# Heavy- and light-chain replacements in an antibody against a Crenothrix polyspora sulfurtransferase

Target, sulfurtransferase from *Crenothrix polyspora*: MPSSHLNLTDQGFLLNSAEWNEDIAQTLADLNYIQLTDSHWEIISFIRHYYKQFKHLPNARVFTKALAKALGEDKGNSRYLHQLFPDGPLKTACKLAGLPKPPTCL

Starting antibody, heavy and light variable domains: VH: QVQLQESGPGLVKPSETLSLTCAVSGHSIGRREALGWIRQPPGRGLEWIGSINYSGRSKTNPSLKSRATISVDTSKNQFSLKLNSVTAADTAVYYCARYDLLKLKLDYWGQGTLVTVSS VL: DIQLTQSPSFLSASVGDRVTIICRASQGIRSRLAWYQQKPGKAPKLLIYAADNLQSGVPSRFSGSGSGTEFTLTISSLQPEDFATYYCQQSYNILWTFGQGTKVEIK

This is the structural model for those sequences.
């Protein structure tokens, strides 16, 4: 069943991460006009597992390195990630994964 | 009350560009919806042309992708279709419609406008 | 590309009949399927959204069911005003497609 009431922050992040499922992820992708592929789902699953394991989100550099270690250099690089998520891969992946907005590198 | 209204030339010559605008009233174009163009040749079925969100991100039917361009102007509360290099096969009633991305439905449709491609 | 095939393409039925129209998707679309009614010279009208949700103002004789790849629109007791063409539409992954339509005629 679709959610007629999806609780998002002003920036489009899911307010309650516990409500996340694959249907909600698809809705979040649709709101951002991103066509999900198996490659997208792999990255989404990765960042959700990362967050569950470490209780915090990586910065973009750590994200890319962790992906390279887990999925290989052909998937853990900036070019591949921007092909999937053109507007900030970490931020977008977290948004679709129902996770908090990741930290900026300041 | 949300209303959508198509406008544009009803006659277009072969090889030229079909241009249509959809005016949205009673509602401001926002992030929870997509805006679509659908066409129907006389006596035929419905064919999706493409859609666009409030931020200008669009998708088009792969069979038309190289010819169809959709744009949105939120300051005018309008969105538009341009279809290049038209032929007689592009003669159809053209509808604009609003898609609710949360409820998964095309709940508001324009009345449709016939565009004829003829010399 | 997700194809939708409706069955039957055409049917003729009497007032009071139970009518069933099937929409089959070429791959799984979860519950992202809607049904529309179109009368000649008019824009399509939404009947059912998200597989089984009745749109406000639509008579309760209309119902939808299904998920994944097979979906059904049912009219429990056909009325004279139900003469129309019916379309299914899927919206999975922001690429929309329509079925070819089912024309329903009243005897």
């Amino acid at each position: 069943m679709p959610s007629s009431h999806l609780n998002l922050t002003d920036q489009g992040f899911l307010l309650n991460s516990a409500e996340w499922n694959e249907d909600i992820a698809q809705t979040l992708a649709d709101l951002n006009y991103i066509q999900l592929t198996d490659s997208h789902w792999e990255i989404i699953s990765f960042i959700r597992h990362y967050y569950k394991q470490f209780k915090h989100l990586p910065n973009a550099r750590v994200f890319t390195k962790a992906l390279a270690k887990a999925l290989g250099e052909d998937k853990g690089n900036s070019r591949y990630l921007h092909q999937l998520f053109p507007d900030g891969p970490l931020k977008t992946a977290c948004k679709l994964a129902g996770l908090p907005k990741p930290p900026t590198c300041l | 009350q949300v209303q959508l209204q198509e406008s544009g030339p009803g006659l277009v010559k072969p090889s030229e560009t079909l241009s249509l605008t959809c005016a949205v009233s009673g509602h401001s174009i926002g992030r929870r919806e997509a805006l679509g163009w659908i066409r129907q040749p006389p006596g035929r079925g419905l064919e999706w042309i493409g859609s666009i969100n409030y931020s200008g991100r669009s998708k088009t039917n792969p069979s038309l992708k190289s010819r169809a361009t959709i744009s949105v102007d939120t300051s005018k509360n309008q969105f538009s279709l341009k279809l290049n290099s038209v032929t007689a096969a592009d003669t159809a009633v053209y509808y604009c419609a609003r898609y609710d991305l949360l409820k998964l439905k095309l709940d508001y449709w324009g009345q449709g406008t016939l565009v004829t491609v003829s010399s | 590309d997700i194809q939708l095939t409706q069955s039957p393409s055409f049917l003729s039925a009497s007032v009071g009949d139970r009518v069933t129209i099937i929409c089959r998707a070429s791959q799984g679309i979860r519950s992202r399927l809607a049904w529309y009614q179109q009368k000649p010279g008019k824009a399509p009208k939404l009947l059912i959204y998200a597989a089984d949700n009745l749109q406000s103002g639509v008579p309760s004789r209309f119902s939808g069911s299904g998920s994944g790849t097979e979906f059904t629109l049912t009219i429990s007791s056909l009325q004279p005003e139900d003469f129309a063409t019916y379309y299914c539409q899927q919206s999975y992954n922001i690429l929309w497609t329509f079925g070819q339509g089912t024309k329903v005629e009243i005897k």

All structures here are computed, not measured, and each effect on binding is judged from those predicted complexes; residues are numbered sequentially along each chain.

## 1. Heavy 52 and 103, light 32 and 53

The first variant combines heavy p.Ile52Leu and p.Lys103His with light p.Arg32Thr and p.Asn53Ile. Compared with the starting antibody, it is predicted to reduce affinity for the target by a large margin, so the start remains the incumbent.

Light Arg32, in CDR-L1, has the most to lose. It forms a salt bridge with target Asp30, hydrogen-bonds Thr27 and the backbone of Asp23, and lies against Gln26. Threonine is short and uncharged, so it cannot replace that salt bridge, which may contribute to the decline. The variant has no reliable modelled placement, however, so its new contacts cannot be read, and the four replacements cannot be separated.

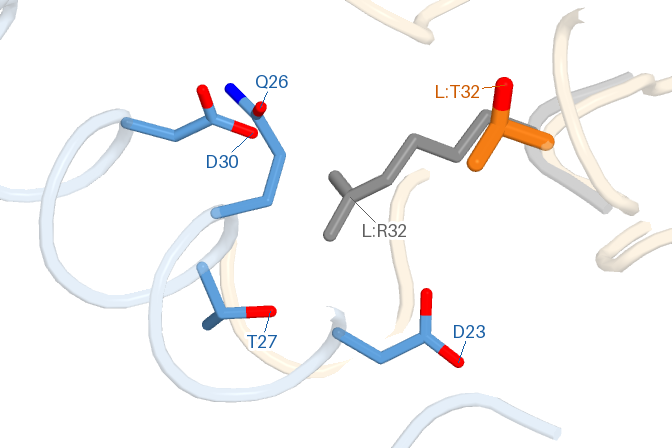
Light p.Arg32Thr laid onto the earlier design's pose, with the old side chain gray, the new one orange and target Asp23, Gln26, Thr27 and Asp30 blue. Here and below, any dashes link polar atoms that lie close in one sampled model; only those that persist from model to model count as bonds in the text.

## 2. Heavy 103, light 93

Two changes are made to the binder: heavy p.Lys103Val and light p.Asn93His. The predicted outcome for binding is a steep decline, and the incumbent stands.

Light Asn93, in CDR-L3, hydrogen-bonds target Gln26 and the backbone of Leu36 while resting on Gln35. Histidine keeps only the Gln35 contact. Heavy Val103, in CDR-H3, still touches Ser4, as the lysine does. The lost hydrogen bonds at light 93 are a plausible cause, though the paired replacement at heavy 103 leaves that unproven. New backbone hydrogen bonds from heavy Ile52 to Tyr33 and light Tyr92 to Gln26 evidently do not compensate.

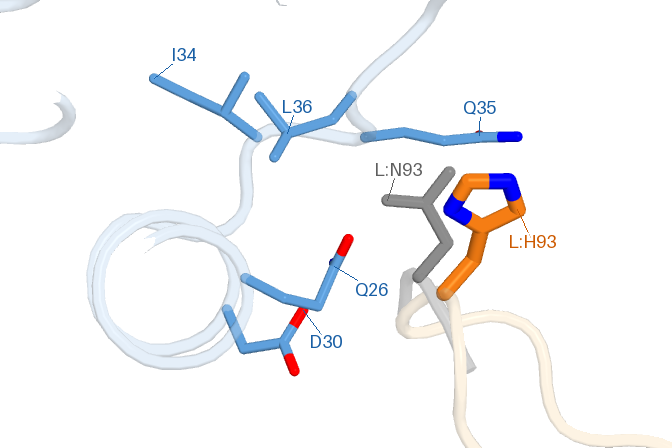
Light p.Asn93His beside target Gln26, Asp30, Ile34, Gln35 and Leu36.

## 3. Heavy 31, 52 and 57, light 93

This variant carries heavy p.Arg31Tyr, p.Ile52Tyr and p.Arg57Ser, plus light p.Asn93Ser. For binding to the target, the set is predicted to be very harmful, and the incumbent is unchanged.

Heavy Arg57, in CDR-H2, has a salt bridge with target Asp87, a hydrogen bond to the backbone of Asn32 and contact with Tyr33. Serine has no charge to offer Asp87, a likely part of the problem. Heavy Arg31 and Ile52 make only marginal contacts before the change, whereas light Asn93 again gives up its place near Gln26 and Gln35. As in the first variant, the model offers no dependable pose, so the new contacts stay unknown.

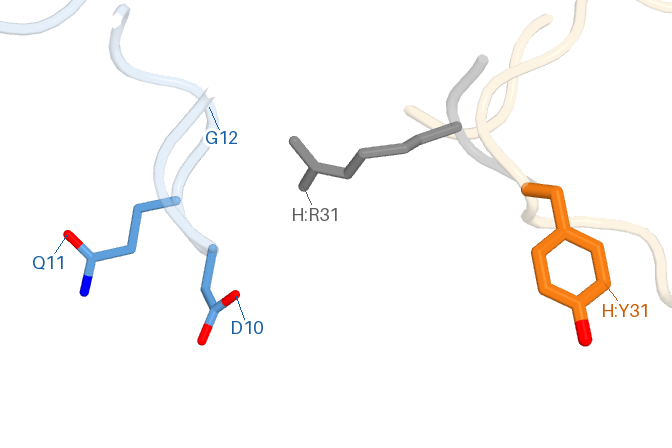
Heavy p.Arg31Tyr laid onto the earlier design's pose, near target Asp10, Gln11 and Gly12.

## 4. Heavy 32, light 94

Heavy p.Arg32Asp and light p.Ile94Leu, compared with the incumbent, are predicted to enhance affinity for the target. Both are carried forward in a new incumbent.

Heavy Arg32, in CDR-H1, lies at the edge of target Leu6, Leu8 and Leu31; Asp32 only grazes Leu31. One inference is that little is lost when a charged side chain leaves a leucine-rich patch. Light Leu94, in CDR-L3, touches the same four target residues as isoleucine did: Asp30, Tyr33, Ile34 and Gln35. The contact lists therefore do not explain the gain, nor do they show which replacement brings it.

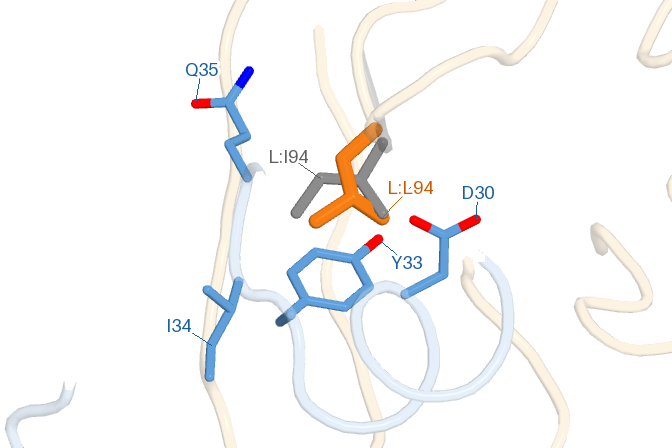
Light p.Ile94Leu against target Asp30, Tyr33, Ile34 and Gln35.

## 5. Heavy 32 and 53, light 93 and 95

Four changes are made to the binder: heavy p.Asp32Phe and p.Asn53Asp, and light p.Asn93His and p.Leu95Met. The outcome for binding is a large predicted decline, and the incumbent stays.

Heavy Phe32 gains firmer contact with target Leu31, and heavy Asp53 still rests on Tyr33. The losses are on the light chain: His93 keeps Gln35 but drops the hydrogen bonds to Gln26, Gln35 and the backbone of Leu36, while Met95 loses a marginal touch on Gln35. Neighbouring Leu94 also comes away from Ile34 and Gln35. Losing the polar contacts of Asn93 probably hurts, but no single replacement can be blamed.

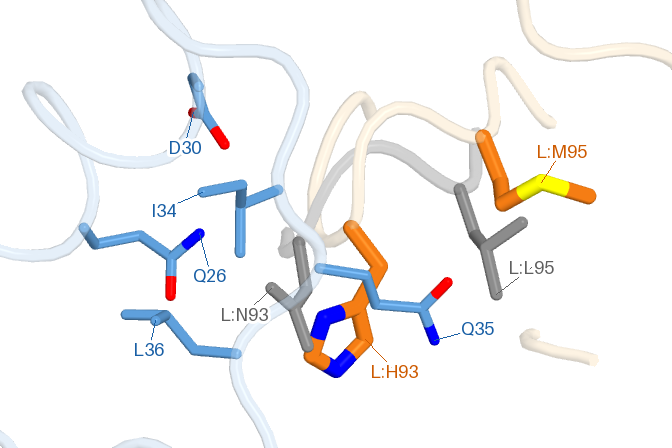
Light p.Asn93His and p.Leu95Met near target Gln26, Asp30, Ile34, Gln35 and Leu36.

## 6. Heavy 59 and 104, light 91 and 92

The next variant has heavy p.Lys59Ile and p.Leu104Ser with light p.Ser91Gly and p.Tyr92Trp. For binding to the target, the combination is predicted to be beneficial, and all four replacements join the incumbent.

Heavy Lys59, in CDR-H2, lies against target Tyr33 and Gln35 and hydrogen-bonds Gln35. Isoleucine gives up that bond but keeps both packing contacts, and a nonpolar side chain plausibly suits the face of Tyr33. Light Trp92 stays on Gln26, as tyrosine did. Heavy 104 and light 91 have no steady target contact before or after. Light Arg30 gains a salt bridge with Asp23, while some contacts with Pro2 disappear. The gain belongs to the set, not to any one member.

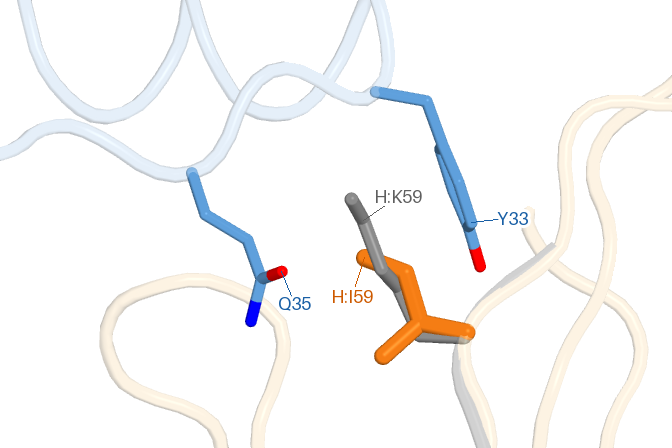
Heavy p.Lys59Ile facing target Tyr33 and Gln35.

## 7. Heavy 52 and 57

Heavy p.Ile52Trp and p.Arg57Tyr, compared with the incumbent, are predicted to reduce affinity for the target severely. Neither is kept.

Heavy Tyr57 still rests on target Tyr33 and hydrogen-bonds Asp87, but the salt bridge that arginine makes there is gone. Swapping a charged pair for a neutral hydrogen bond may well cost binding. Heavy Trp52, despite its bulk, touches Tyr33 as marginally as isoleucine does. Heavy Leu101 also loses contact with Asp30. With both replacements present, the share due to each remains open.

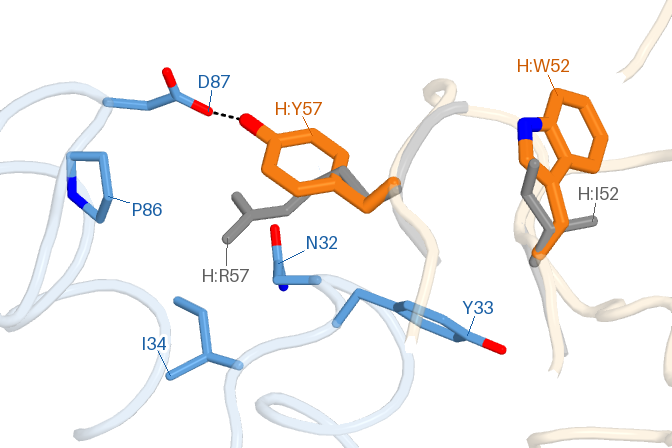
Heavy p.Arg57Tyr and p.Ile52Trp near target Asn32, Tyr33, Ile34, Pro86 and Asp87.

## 8. Heavy 53 and 59

Two changes are made to the binder in CDR-H2: heavy p.Asn53Leu and p.Ile59Thr. The outcome for binding is again a large decline by prediction, and the incumbent holds.

Heavy Leu53 remains on target Tyr33. Heavy Thr59 loses Tyr33 and only brushes Gln35, where isoleucine packs on both. Threonine is smaller and more polar, which probably weakens this contact. Around it, heavy Ala34 and Ser51 also lose their contacts with Tyr33, and light Arg30 loses its salt bridge with Asp23. The disturbance is broad, and the two replacements are not tested apart.

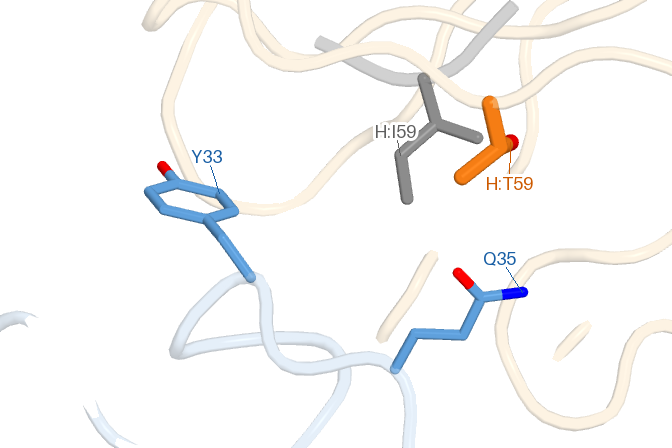
Heavy p.Ile59Thr beside target Tyr33 and Gln35.

## 9. Heavy 32, light 94

This variant pairs heavy p.Asp32Glu with light p.Leu94Ala. For binding to the target, the pair is predicted to be strongly harmful, so the incumbent keeps Asp32 and Leu94.

Light Leu94 reaches target Asp30, Tyr33 and Gln35; alanine keeps only Tyr33. The smaller side chain covers less of the target, a reasonable partial explanation. Heavy Glu32 retains both the negative charge and the faint touch on Leu31, so its contacts reveal no clear fault, though they do not clear it either.

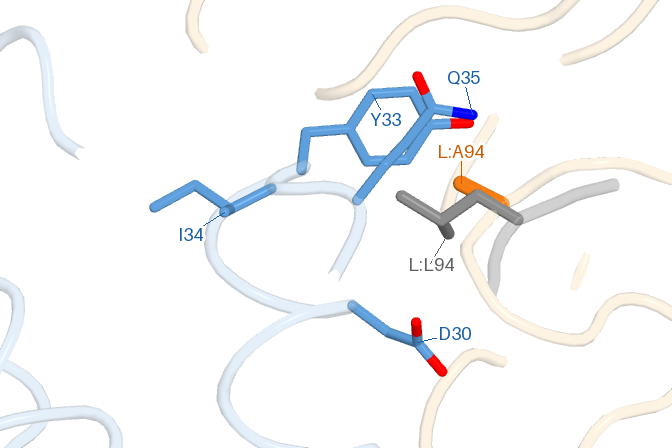
Light p.Leu94Ala near target Asp30, Tyr33, Ile34 and Gln35.

## 10. Heavy 55 and 103

Heavy p.Ser55Lys and p.Lys103Thr, compared with the incumbent, are predicted to preserve affinity for the target. The result is about level, and the incumbent is retained.

Heavy residue 55, in CDR-H2, has no steady target contact as serine or as lysine. At heavy 103, threonine still packs on target Ser4. The positive charge of Lys103 has no recorded charged partner, which may be why its removal is tolerated here.

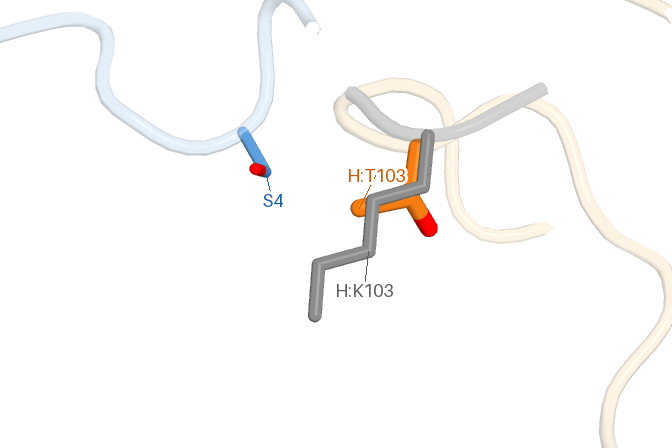
Heavy p.Lys103Thr beside target Ser4.

## 11. Heavy 57 and 59, light 53 and 94

Four changes are made to the binder: heavy p.Arg57His and p.Ile59Tyr, and light p.Asn53Lys and p.Leu94Val. The predicted outcome for binding is a marked decline, and none is adopted.

Heavy His57 stays on target Tyr33 but loses the salt bridge with Asp87, a likely contributor. Heavy Tyr59 actually adds hydrogen bonds to Gln35 and the backbone of Tyr33 while keeping its packing. Light Val94 preserves all the contacts of leucine, and light Lys53 loses only a faint touch on Met1. More contacts at one position clearly do not guarantee a better prediction for the whole.

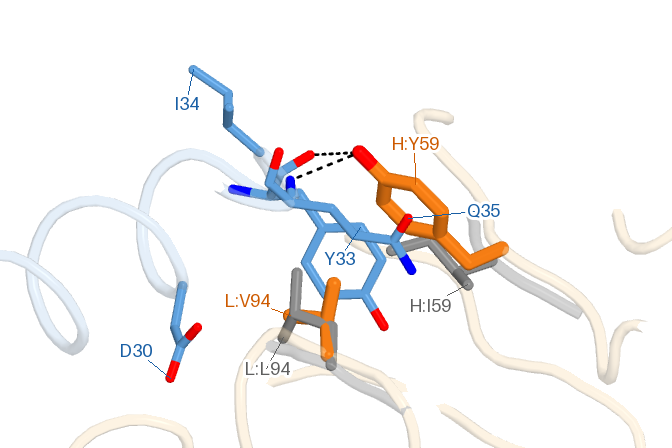
Light p.Leu94Val and heavy p.Ile59Tyr near target Asp30, Tyr33, Ile34 and Gln35.

## 12. Heavy 34, 51 and 53, light 32

Here the replacements are heavy p.Ala34Val, p.Ser51Asn and p.Asn53Glu, with light p.Arg32Lys. For binding to the target, they are together predicted to be very harmful, and the incumbent remains.

The three heavy-chain positions all keep their contact with target Tyr33, and Asn51 adds a backbone hydrogen bond to it. Light 32 changes most: arginine has salt bridges with Asp23 and Asp30, a hydrogen bond to the backbone of Asp23, and packing on Pro2 and Gln26. Lysine retains only the hydrogen bond to Thr27. Positive charge alone thus appears insufficient, although the other replacements may contribute.

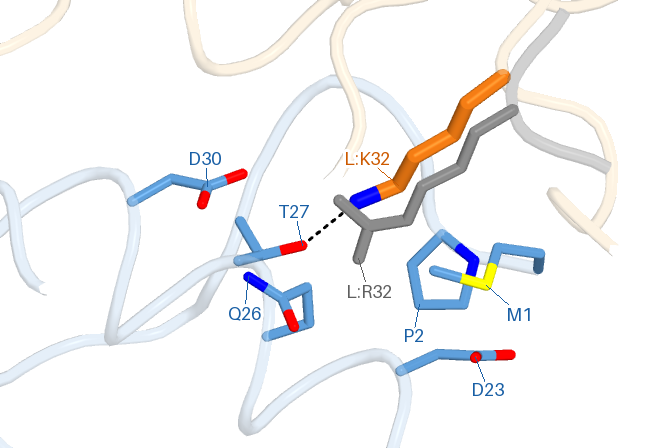
Light p.Arg32Lys near target Met1, Pro2, Asp23, Gln26, Thr27 and Asp30.

## 13. Heavy 32 and 106

Heavy p.Asp32Asn and p.Leu106Ile, compared with the incumbent, are expected to preserve affinity for the target. With no clear gain, the incumbent is kept.

Heavy Asn32 is close in size to aspartate and grazes target Leu31 in the same way, so the negative charge does not appear essential. Heavy residue 106, in CDR-H3, has no steady target contact in either form, and leucine and isoleucine are similarly greasy.

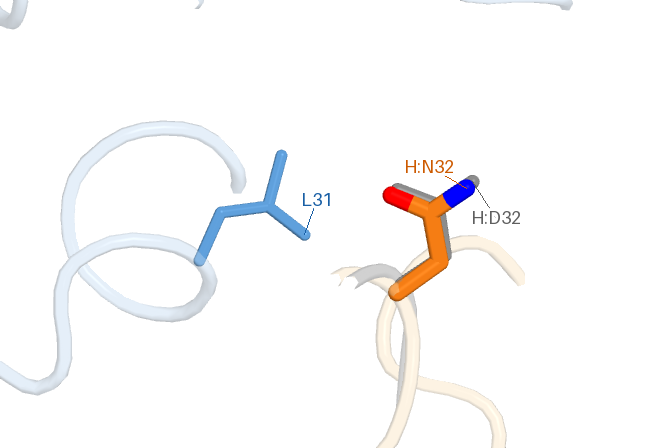
Heavy p.Asp32Asn beside target Leu31.

## 14. Heavy 58, 59 and 103, light 94

Four changes are made to the binder: heavy p.Ser58Leu, p.Ile59His and p.Lys103Trp, and light p.Leu94Val. The outcome for binding is a large decline in the predictions, leaving the incumbent in place.

Heavy His59 keeps target Tyr33 and Gln35 and adds a hydrogen bond to Gln35. Heavy Trp103 holds Ser4 and gains Pro2, while Leu58 touches Tyr33 as lightly as serine. Light Val94 loses Gln35, which light Leu95 picks up. These contacts do not account for so large a drop.

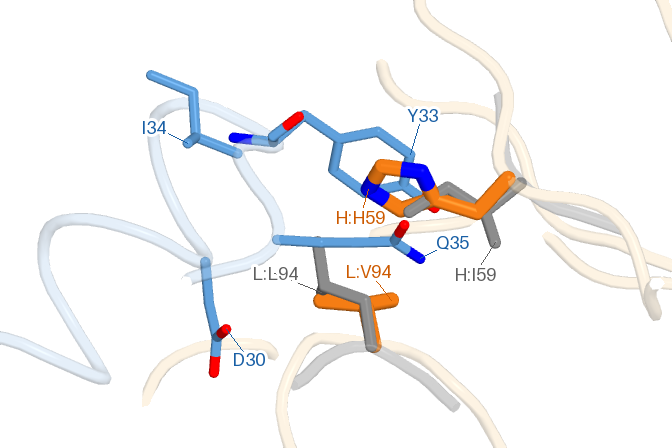
Light p.Leu94Val and heavy p.Ile59His near target Asp30, Tyr33, Ile34 and Gln35.

## 15. Heavy 51, 59 and 102, light 53

This variant holds heavy p.Ser51Asp, p.Ile59Val and p.Leu102Met, plus light p.Asn53Arg. For binding to the target, the set is predicted to be inconsequential, and the incumbent is not replaced.

Each new side chain repeats the old contacts: heavy Asp51 hydrogen-bonds target Tyr33, Val59 packs on Tyr33 and Gln35, and Met102 covers Leu6 and Leu31. Light Arg53 barely reaches Met1, like asparagine. Valine and methionine are nonpolar, as are the residues they replace, which may explain the tolerance. Small losses at Gln35 and Leu36 accompany a new backbone hydrogen bond from heavy Ile52 to Tyr33.

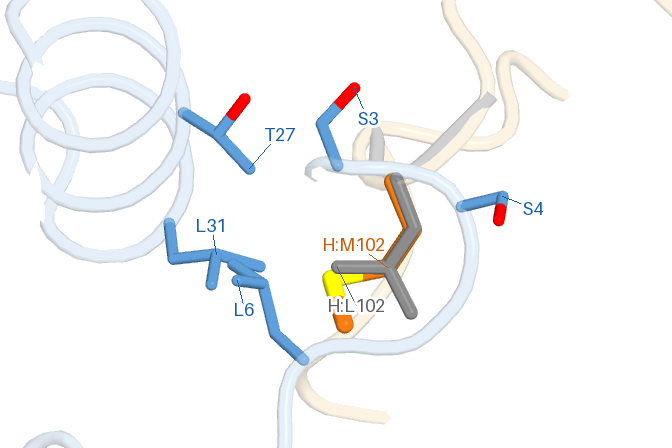
Heavy p.Leu102Met near target Ser3, Ser4, Leu6, Thr27 and Leu31.

## 16. Heavy 101, light 93

Heavy p.Leu101Tyr and light p.Asn93Gln, compared with the incumbent, are predicted to reduce affinity for the target greatly. The incumbent stands.

Heavy Tyr101, in CDR-H3, keeps target Asp30 and Leu31 and adds packing and a hydrogen bond with Tyr33. Light Gln93 retains only its backbone hydrogen bond to Gln35, losing its side-chain bond to the Leu36 backbone, the bond to Gln26 and its packing. Glutamine has the same chemical group as asparagine but is longer, so size probably matters here. Heavy Leu102 and light Leu94 lose contacts too.

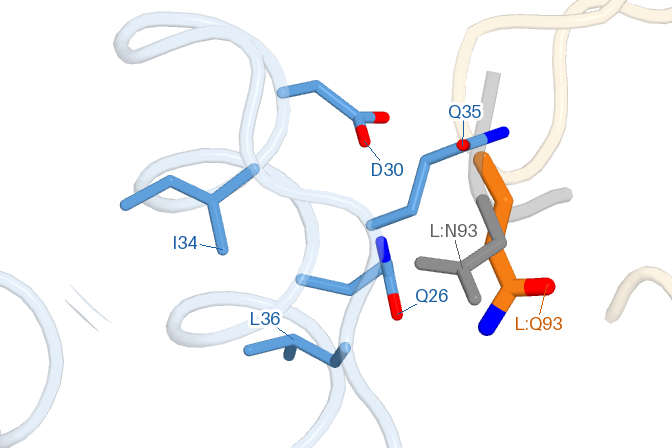
Light p.Asn93Gln near target Gln26, Asp30, Ile34, Gln35 and Leu36.

## The best design and what this target wants

The best design is the variant from section 6, predicted to be far better than the start. It carries heavy Asp32, Ile59 and Ser104, with light Gly91, Trp92 and Leu94.

Best design, heavy and light variable domains: VH: QVQLQESGPGLVKPSETLSLTCAVSGHSIGRDEALGWIRQPPGRGLEWIGSINYSGRSITNPSLKSRATISVDTSKNQFSLKLNSVTAADTAVYYCARYDLLKSKLDYWGQGTLVTVSS VL: DIQLTQSPSFLSASVGDRVTIICRASQGIRSRLAWYQQKPGKAPKLLIYAADNLQSGVPSRFSGSGSGTEFTLTISSLQPEDFATYYCQQGWNLLWTFGQGTKVEIK

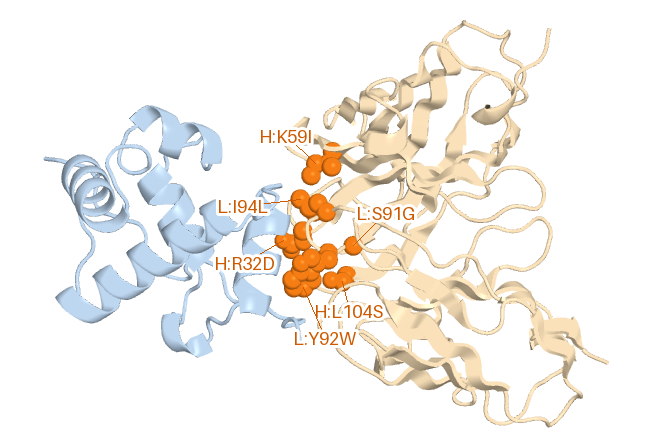
The whole final complex, with the target pale blue, the binder pale orange and side chains that differ from the start shown as orange spheres.

The predictions favor arginine at light 32 and heavy 57, facing target Asp23 and Asp30, and Asp87, respectively. Every substitute tried there, including lysine at light 32 and tyrosine at heavy 57, falls in a much weaker variant. Light 93 favors asparagine: histidine, serine and glutamine all accompany large declines.

Around target Tyr33 and Gln35, heavy 59 favors a branched nonpolar side chain. Isoleucine arrives with a gain and valine is tolerated, while threonine, tyrosine and histidine appear in poor variants. Light 94 favors leucine over the smaller alanine and valine. On the leucine patch, heavy 102 accepts leucine or methionine, and heavy 32 does well with aspartate or asparagine but not, in the sets tried, phenylalanine or glutamate.

It seems wise to avoid trading away the arginine salt bridges or the contacts of light Asn93 for extra bulk or hydrogen bonds elsewhere. Nearly all of this rests on replacements made together, so each preference is a working hypothesis until tested singly.